The target is the biotin-containing subunit of methylcrotonyl-CoA carboxylase from the Bacteroidota/Chlorobiota group.

Target sequence: MKLSYKGKILDVESENGLLKVDGTTTPVEIEKCSENILKIKLDGFERTVYIANDNKYAYVFIDGEQYTFQQIDESIEIDETRAETVKNEEQIKPPMPGSVVKLLVQQGQSVEEGAPIIVVEAMKMEITLYSSISGVVTEINVEPGQQVDSDKTLVVIKRNENA

Starting antibody Fv, numbered sequentially along each chain: VH: EVQLQQSGAELVKPGASVKLSCTASGFIFGSRNVHWVKQRPEQGLEWIGRIDLRDGRTKYDPKFQGKATITADTSSNSAYLQLSSLTSEDTAVYYCSRRDLHYTMHYWGQGTLVTVSA VL: DIQMTQSPSSLSASLGGKVTITCKASQDVFTNVAWYQHKPGKGPRLLIHYAEMLAPGIPSRFSGSGSGRDYSFSISNLEPEDIATYYCLQFNGLYTFGGGTKLEIK

This is the structural model for those sequences.
């Protein structure tokens, strides 16, 4: 699978206790404790890792820090020369059912790629959802405290084409 | 370690042009915005413009339209600021800056002094 | 064009004290405000993002707040390393710095 982190593309594979990143193989012990909780052991050190996914991002919380990786779907990115397949809008959805903790943006606000948009609570964890595009917030469909499921569009961001 | 290395100081004559460079090491510019910022002697910071490295699109402060041209070359991991029709008002330190994933203008170069003198 | 009016232009304060700097935008900037520290010979350093969020590695004695057009930035427990010029930045569409505030510690 391919992930993007801080503009760097990583080729990641995992089989039977071996983690391969861009051809470098590292032994790792992974125990799945629940759907969103892993225990890993790497170089003799054990850590608890919290994970969540949506269609675009993998969210990883480890050692008190959150890491967000962009998932790259190789099966869909066949021909970027056809601009008509590029979406000019993003619908922000929760990666799992939960409740809205707070909105970090307002309707009409400009946001950059990577901007924090909304905080949701799921499984007693707070998850910040980020924009994957630069644009303008055109819709906010929720309020703080609202229960939401994973198919609810919370916020809509439209790409700003004014260059 | 993330570092932005800027080209060296420039001494140029009025009416000329100059092209400044900013090169990243320890990361690839990739899909991140690169900004240019001006500071005249004894004055504050002024945003010039930025380039989005994903698609090459630029935005400029209206004051720098026609003065500044921002380009990038992803193969050399570099961004450029060209200043045209130089005057004494262009004497300044010029900074490049790159956003991080979640933060605007997070990594900064050391600055490049441009001196415009007859 | 969004203008940022930063006040005061200079400050003098004692070690261990607290200072507050304000920026007023000419229109609503929707908390798209950052605060920077700038020392001679170095590039600016990001302190606060989205009006109130600490940047990585920034001590909690730095803080920010505000909404709409009105934004504040404070430094508590002033240390000698805090001698610098401080700038607000709005980034709602375009980018505009405030005029800056020189901080001296006596």
């Amino acid at each position: 699978m391919k992930l993007s982190y801080k503009g760097k593309i990583l080729d990641v594979e995992s089989e039977n206790g071996l983690l391969k990143v861009d051809g470098t193989t590292t032994p790792v012990e992974i125990e799945k404790c629940s759907e969103n909780i892993l225990k890993i052991k790497l170089d003799g050190f054990e850590r608890t890792v919290y994970i969540a996914n949506d269609n675009k991002y993998a969210y990883v919380f480890i050692d008190g820090e959150q890491y967000t990786f962009q998932q790259i779907d190789e099966s869909i990115e066949i021909d970027e020369t056809r601009a008509e397949t590029v979406k000019n809008e993003e619908q922000i959805k929760p990666p799992m059912p939960g409740s809205v903790v707070k909105l970090l943006v307002q309707q009409g606000q400009s946001v950059e790629e990577g901007a924090p948009i909304i905080v949701v609570e799921a499984m007693k964890m707070e998850i910040t959802l980020y924009s994957s595009i630069s644009g303008v917030v055109t819709e906010i469909n929720v309020e703080p405290g609202q229960q939401v499921d994973s198919d609810k569009t919370l916020v809509v961001i439209k790409r700003n084409e004014n260059a | 370690e993330v570092q932005l290395q800027q080209s060296g100081a420039e001494l140029v004559k009025p009416g000329a042009s100059v092209k400044l460079s900013c090169t990243a090491s320890g990361f690839i510019f990739g899909s991140r915005n690169v900004h240019w910022v001006k500071q005249r002697p004894e004055q504050g910071l002024e945003w010039i413009g930025r380039i989005d490295l994903r698609d090459g699109r630029t935005k400029y402060d209206p004051k720098f339209q026609g003065k500044a041209t921002i380009t990038a070359d992803t193969s050399s991991n570099s961004a450029y600021l060209q200043l045209s029709s130089l005057t004494s008002e262009d004497t300044a330190v010029y900074y490049c800056s790159r956003r991080d994933l979640h933060y605007t203008m997070h990594y900064w170069g050391q600055g490049t002094l441009v001196t415009v003198s007859a | 064009d969004i203008q940022m009016t930063q006040s005061p232009s200079s400050l003098s304060a004692s070690l261990g004290g607290k200072v507050t700097i304000t920026c007023k935008a000419s229109q609503d900037v929707f908390t798209n405000v950052a605060w920077y520290q700038h020392k001679p010979g170095k590039g600016p350093r990001l302190l606060i993002h989205y009006a109130e969020m600490l940047a990585p590695g920034i001590p909690s004695r730095f803080s920010g707040s505000g909404s709409g057009r009105d934004y504040s930035f404070s430094i508590s427990n002033l240390e000698p390393e805090d001698i610098a010029t401080y700038y607000c930045l709005q980034f709602n569409g375009l980018y505009t710095f405030g005029g800056g505030t020189k901080l001296e510690i006596k």

All structures and binding outcomes here are computed predictions, untested by experiment.

## Round 1: VH 52

Does VH Asp52Arg reduce predicted affinity for the target?

Result: Yes, it does. Asp52 has no stable contact to lose, yet the variant cannot be placed with confidence. Another positive charge beside VH Arg54 and Arg57 may be too much for this loop.

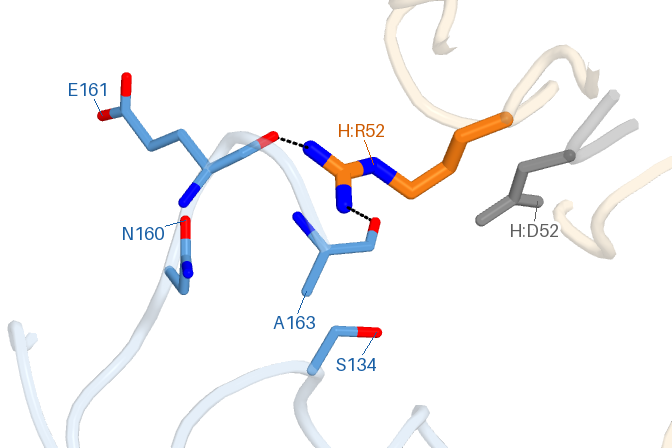
VH Asp52Arg near target Asn160 and Glu161, with the old side chain gray, the new one orange and target residues blue. Only one of the repeated predictions is pictured each time, with dashes for its possible hydrogen bonds; the text follows the consensus of the predictions, so the two can differ.

## Round 2: Both chains

Suppose we introduce VH Arg54Ser + VH Tyr107Gln + VL Tyr50Trp + VL Asn92Ile. What happens to predicted binding?

Result: It weakens, and no reliable pose emerges. Ser cannot reproduce Arg54's salt bridge to target Glu113, nor Ile the hydrogen bond from Asn92 to the target's Ser110 backbone. Tyr50 rests against target Ala115 and Pro116, while Tyr107 has no lasting contact. No single swap can be blamed.

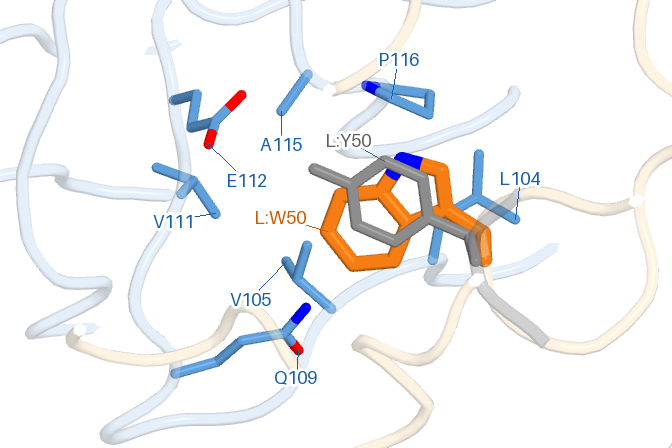
VL Tyr50Trp, overlaid on the earlier pose, near target Ala115 and Pro116.

## Round 3: VH 31 and VL 92

Quick check on VH Ser31Lys + VL Asn92Asp: predicted gain, loss or wash?

Result: Loss, with the binding mode unresolved. Ser31 has no regular partner, but Asp92 lacks the amide that can donate a hydrogen bond to the target's Ser110 backbone, which may matter.

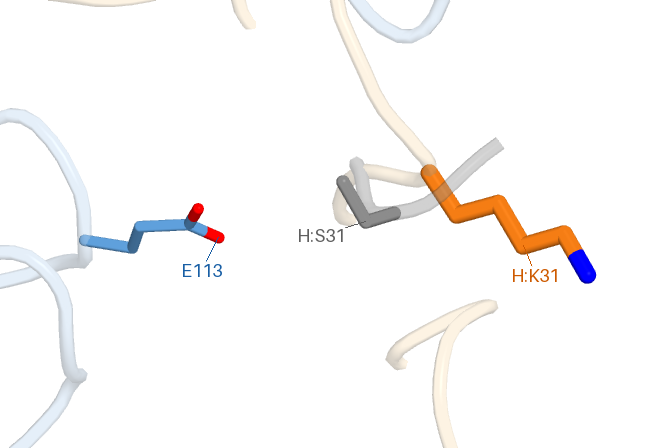
VH Ser31Lys, overlaid on the earlier pose, near target Glu113.

## Round 4: VL 32

Is VL Asn32Leu predicted to bind less well than the best design so far?

Result: Yes, less well. In CDR-L1, Asn32 hydrogen-bonds to target Gln109 and the Ser110 backbone. Leucine is similar in size but nonpolar, which probably explains why the pose becomes uncertain.

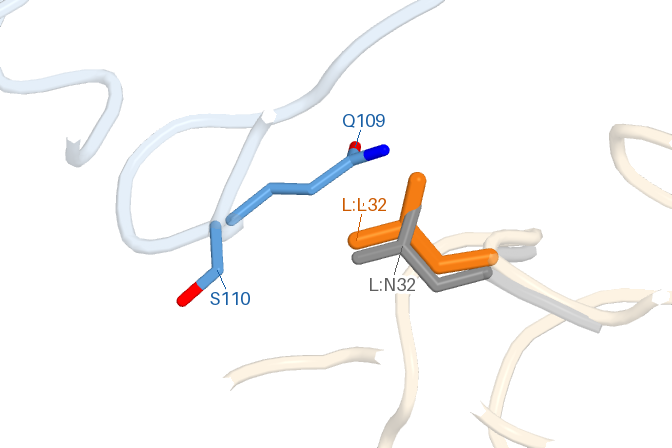
VL Asn32Leu, overlaid on the earlier pose, beside target Gln109 and Ser110.

## Round 5: CDR-H3

Does VH Arg98Gln + VH His102Phe hold onto the modelled target as well as before?

Result: No, less well, and without a dependable pose. Arg98 has no steady contact. His102 lies against target Tyr130 and hydrogen-bonds to the Gly114 backbone. Phenylalanine could supply the packing but not that bond, a possible cause.

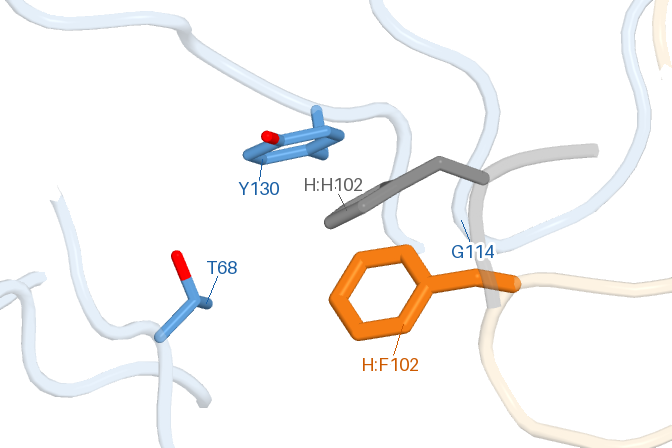
VH His102Phe near target Gly114 and Tyr130.

## Round 6: VL 32 again

Can I order VL Asn32Tyr without worrying about losing binding?

Result: No, predicted binding drops and the placement is unclear. Tyrosine can hydrogen-bond, but its hydroxyl sits much farther out. Together with the leucine result, this suggests that target Gln109 and Ser110 suit a compact amide.

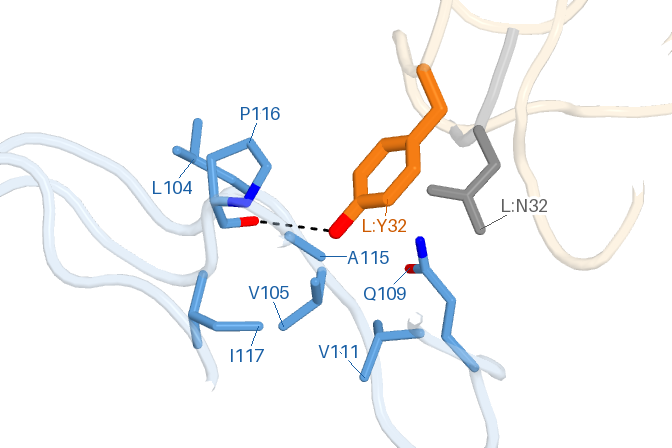
VL Asn32Tyr near target Gln109, Ala115 and Pro116.

## Round 7: VH 99 and VL 31

Does VH Arg99Tyr + VL Thr31Tyr lower the computed affinity?

Result: Yes, and no convincing pose remains. Thr31 has no stable partner. Arg99 packs and forms a salt bridge with target Glu112, and hydrogen-bonds to the Glu113 backbone. A rigid, neutral ring may fit this acidic spot poorly.

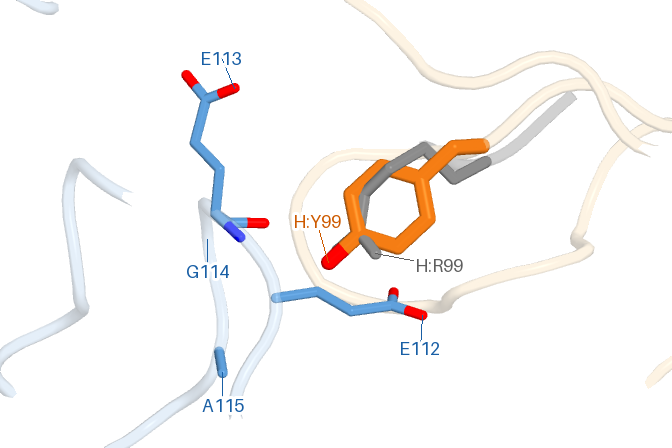
VH Arg99Tyr, overlaid on the earlier pose, beside target Glu112 and Glu113.

## Round 8: VH 104

Suppose VH Thr104Ile goes in. How does predicted binding respond?

Result: It weakens, leaving the pose in doubt. Thr104 hydrogen-bonds to target Glu112. Isoleucine keeps the branched shape but has no hydroxyl, so the carboxylate presumably loses a useful partner.

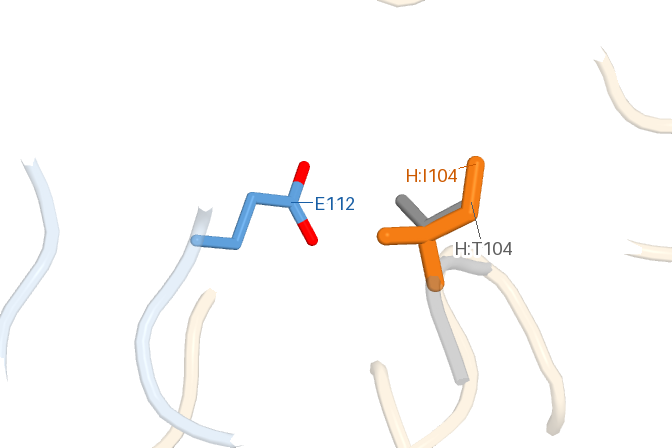
VH Thr104Ile, overlaid on the earlier pose, beside target Glu112.

## Round 9: Two arginines

VH Arg32Trp + VH Arg99Ser: gain, loss or wash in the prediction?

Result: Loss, with no trustworthy placement. Arg32 pairs with target Glu113 and Arg99 with Glu112. Removing both positive charges plausibly hurts, and serine is probably too short for Arg99's other contacts.

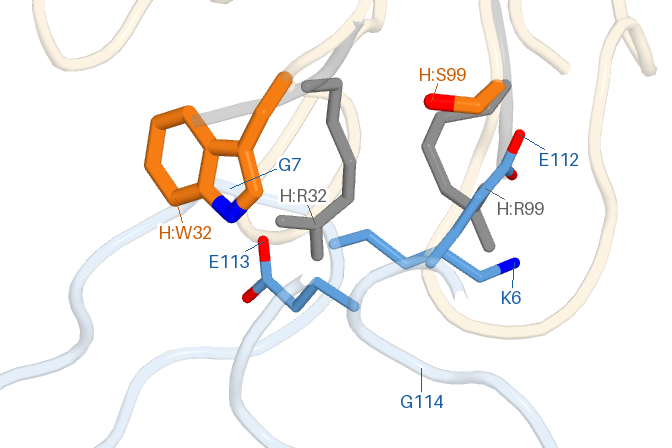
VH Arg32Trp + VH Arg99Ser, overlaid on the earlier pose, near target Glu112 and Glu113.

## Round 10: VL aromatics

Is VL Phe30Leu + VL Tyr95Phe expected to bind less well than the best design so far?

Result: Yes, and its pose is unresolved. Phe30 lies against target Gln106 and Gln109, and leucine offers less surface. Phe95 lacks the hydroxyl that lets Tyr95 hydrogen-bond to target Glu112. Either loss could matter.

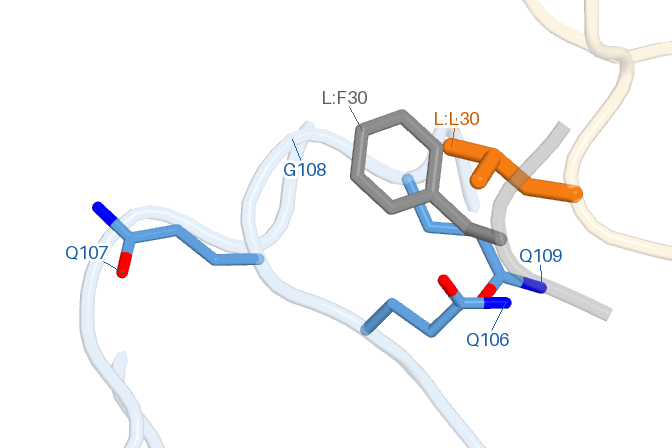
VL Phe30Leu near target Gln106 and Gln109.

## Round 11: VH 57 and 99

Does VH Arg57Glu + VH Arg99Lys hold on as well as the starting design?

Result: Yes, and it is predicted to bind far better, becoming the best design so far. Arg57 had a salt bridge to target Glu161 and packed against Ala163, but sat close to the like-charged Arg159. In a shifted pose, Glu57 only grazes target Asn160.

Lys99 keeps the packing on target Glu112 and the bond to the Glu113 backbone, without the salt bridge. Relief of repulsion at VH 57 may help, but the contacts do not fully explain so large a gain, and neither swap is tested alone.

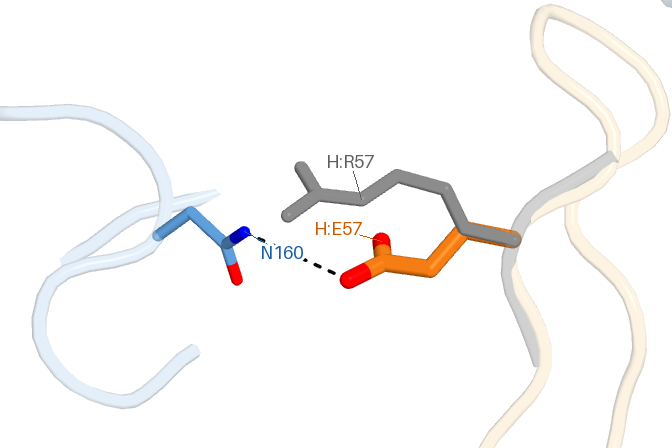
VH Arg57Glu near target Asn160, with the old binder overlaid on the new pose.

## Round 12: Four loops

Can I order VH Gly30Ala + VH Asp52Arg + VL Asn92Gln + VL Leu94Gly without losing binding?

Result: Yes, predicted binding improves, and all four carry forward. The longer Gln92 keeps the bond to the target's Ser110 backbone, adds bonds to Ser110 and the Gly108 backbone, and packs against Gln109 and Ser110. Arg52 forms a salt bridge with target Glu161. It fared worse alone in round 1, so it may depend on Arg57 being gone.

Ala30 gives up glycine's faint contacts, and Gly94 brushes target Asn162. As the pose moves, VH Phe29 meets target Gly7, VH Asp55 loses its salt bridge to target Arg159, and VH Glu57 ends up near the like-charged target Glu161. The credit cannot be divided among the swaps.

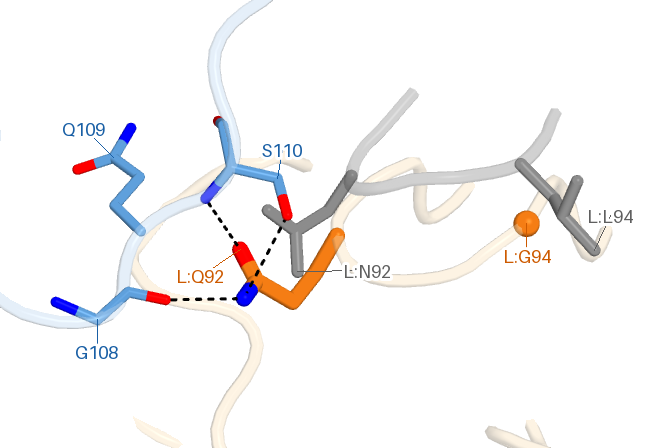
VL Asn92Gln + VL Leu94Gly, shown with target Gly108, Gln109 and Ser110.

## Round 13: VH 57

Does VH Glu57Tyr reduce predicted affinity?

Result: No, it raises it, and the swap is kept. Tyr57 removes the like-charge pairing with target Glu161, packs against Asn162 and hydrogen-bonds to its backbone. VH Arg52 trades its salt bridge for a hydrogen bond to Asn162. VH Arg54 no longer crowds target Arg159, though VH Phe29 loses its packing. With both charges nearby on the target, a neutral, polar ring seems to suit VH 57.

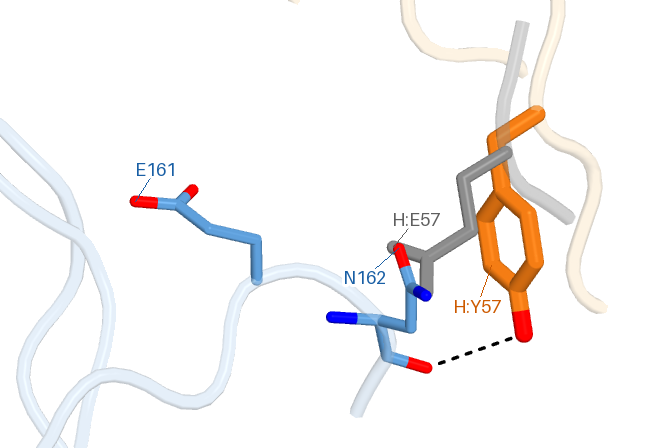
VH Glu57Tyr beside target Glu161 and Asn162.

## Round 14: CDR-H2 and VL

Suppose we add VH Arg54Lys + VH Tyr57Asp + VL Phe30Ser + VL Phe91Trp. What happens to predicted binding?

Result: It weakens sharply, so the swaps are dropped. Arg54's salt bridges to target Glu80 and Glu161 give way to a glancing Lys54 contact with Glu80. Asp57 loses tyrosine's hold on Asn162 and just skims Glu161, while VH Arg52 loses its bonds to both.

Ser30 keeps the contacts with target Gln106 and Gln109 but not Gly108, and VL Gln92 loses one bond to Ser110. Trp91 gains packing against target Glu112. The CDR-H2 losses look the likeliest cause, though nothing isolates them.

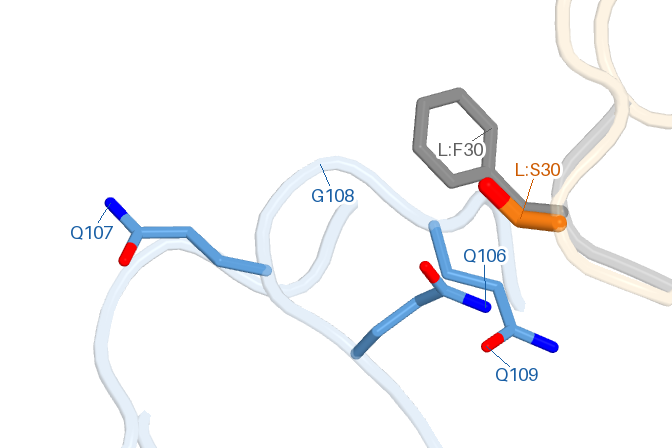
VL Phe30Ser near target Gln106, Gly108 and Gln109.

## What the target wants

The best design comes from round 13: VH Gly30Ala + VH Asp52Arg + VH Arg57Tyr + VH Arg99Lys + VL Asn92Gln + VL Leu94Gly. It is predicted to bind far better than the start, with a confidently modelled interface.

Final sequence: VH: EVQLQQSGAELVKPGASVKLSCTASGFIFASRNVHWVKQRPEQGLEWIGRIRLRDGYTKYDPKFQGKATITADTSSNSAYLQLSSLTSEDTAVYYCSRKDLHYTMHYWGQGTLVTVSA VL: DIQMTQSPSSLSASLGGKVTITCKASQDVFTNVAWYQHKPGKGPRLLIHYAEMLAPGIPSRFSGSGSGRDYSFSISNLEPEDIATYYCLQFQGGYTFGGGTKLEIK

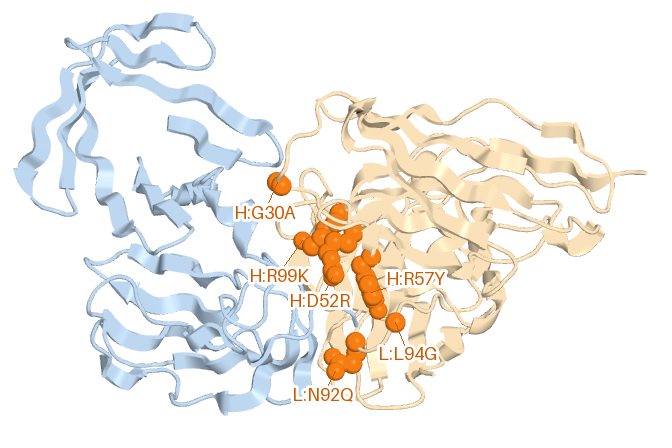
The final complex, with the target pale blue, the binder pale orange and side chains that differ from the start as orange spheres.

Along the target's Gly108 to Ser110 stretch, the predictions favor amides: compact Asn at VL 32 and longer Gln at VL 92, flanked by VL Phe30. Around target Glu112 and Glu113, they favor hydroxyls at VH Thr104 and VL Tyr95, plus the long, positive VH Lys99. VH His102 packs on target Tyr130 and bonds to Gly114, while VL Tyr50 and Met53 cover Pro116.

Near target Glu80, Glu161 and Asn162, the predictions favor arginines at VH 52 and 54 alongside a neutral Tyr57. They argue against a charge at VH 57 and against replacing hydrogen-bonding side chains with nonpolar ones. The evidence is firmest for VL 32, VH 57 and VH 104, where single swaps isolate the effect.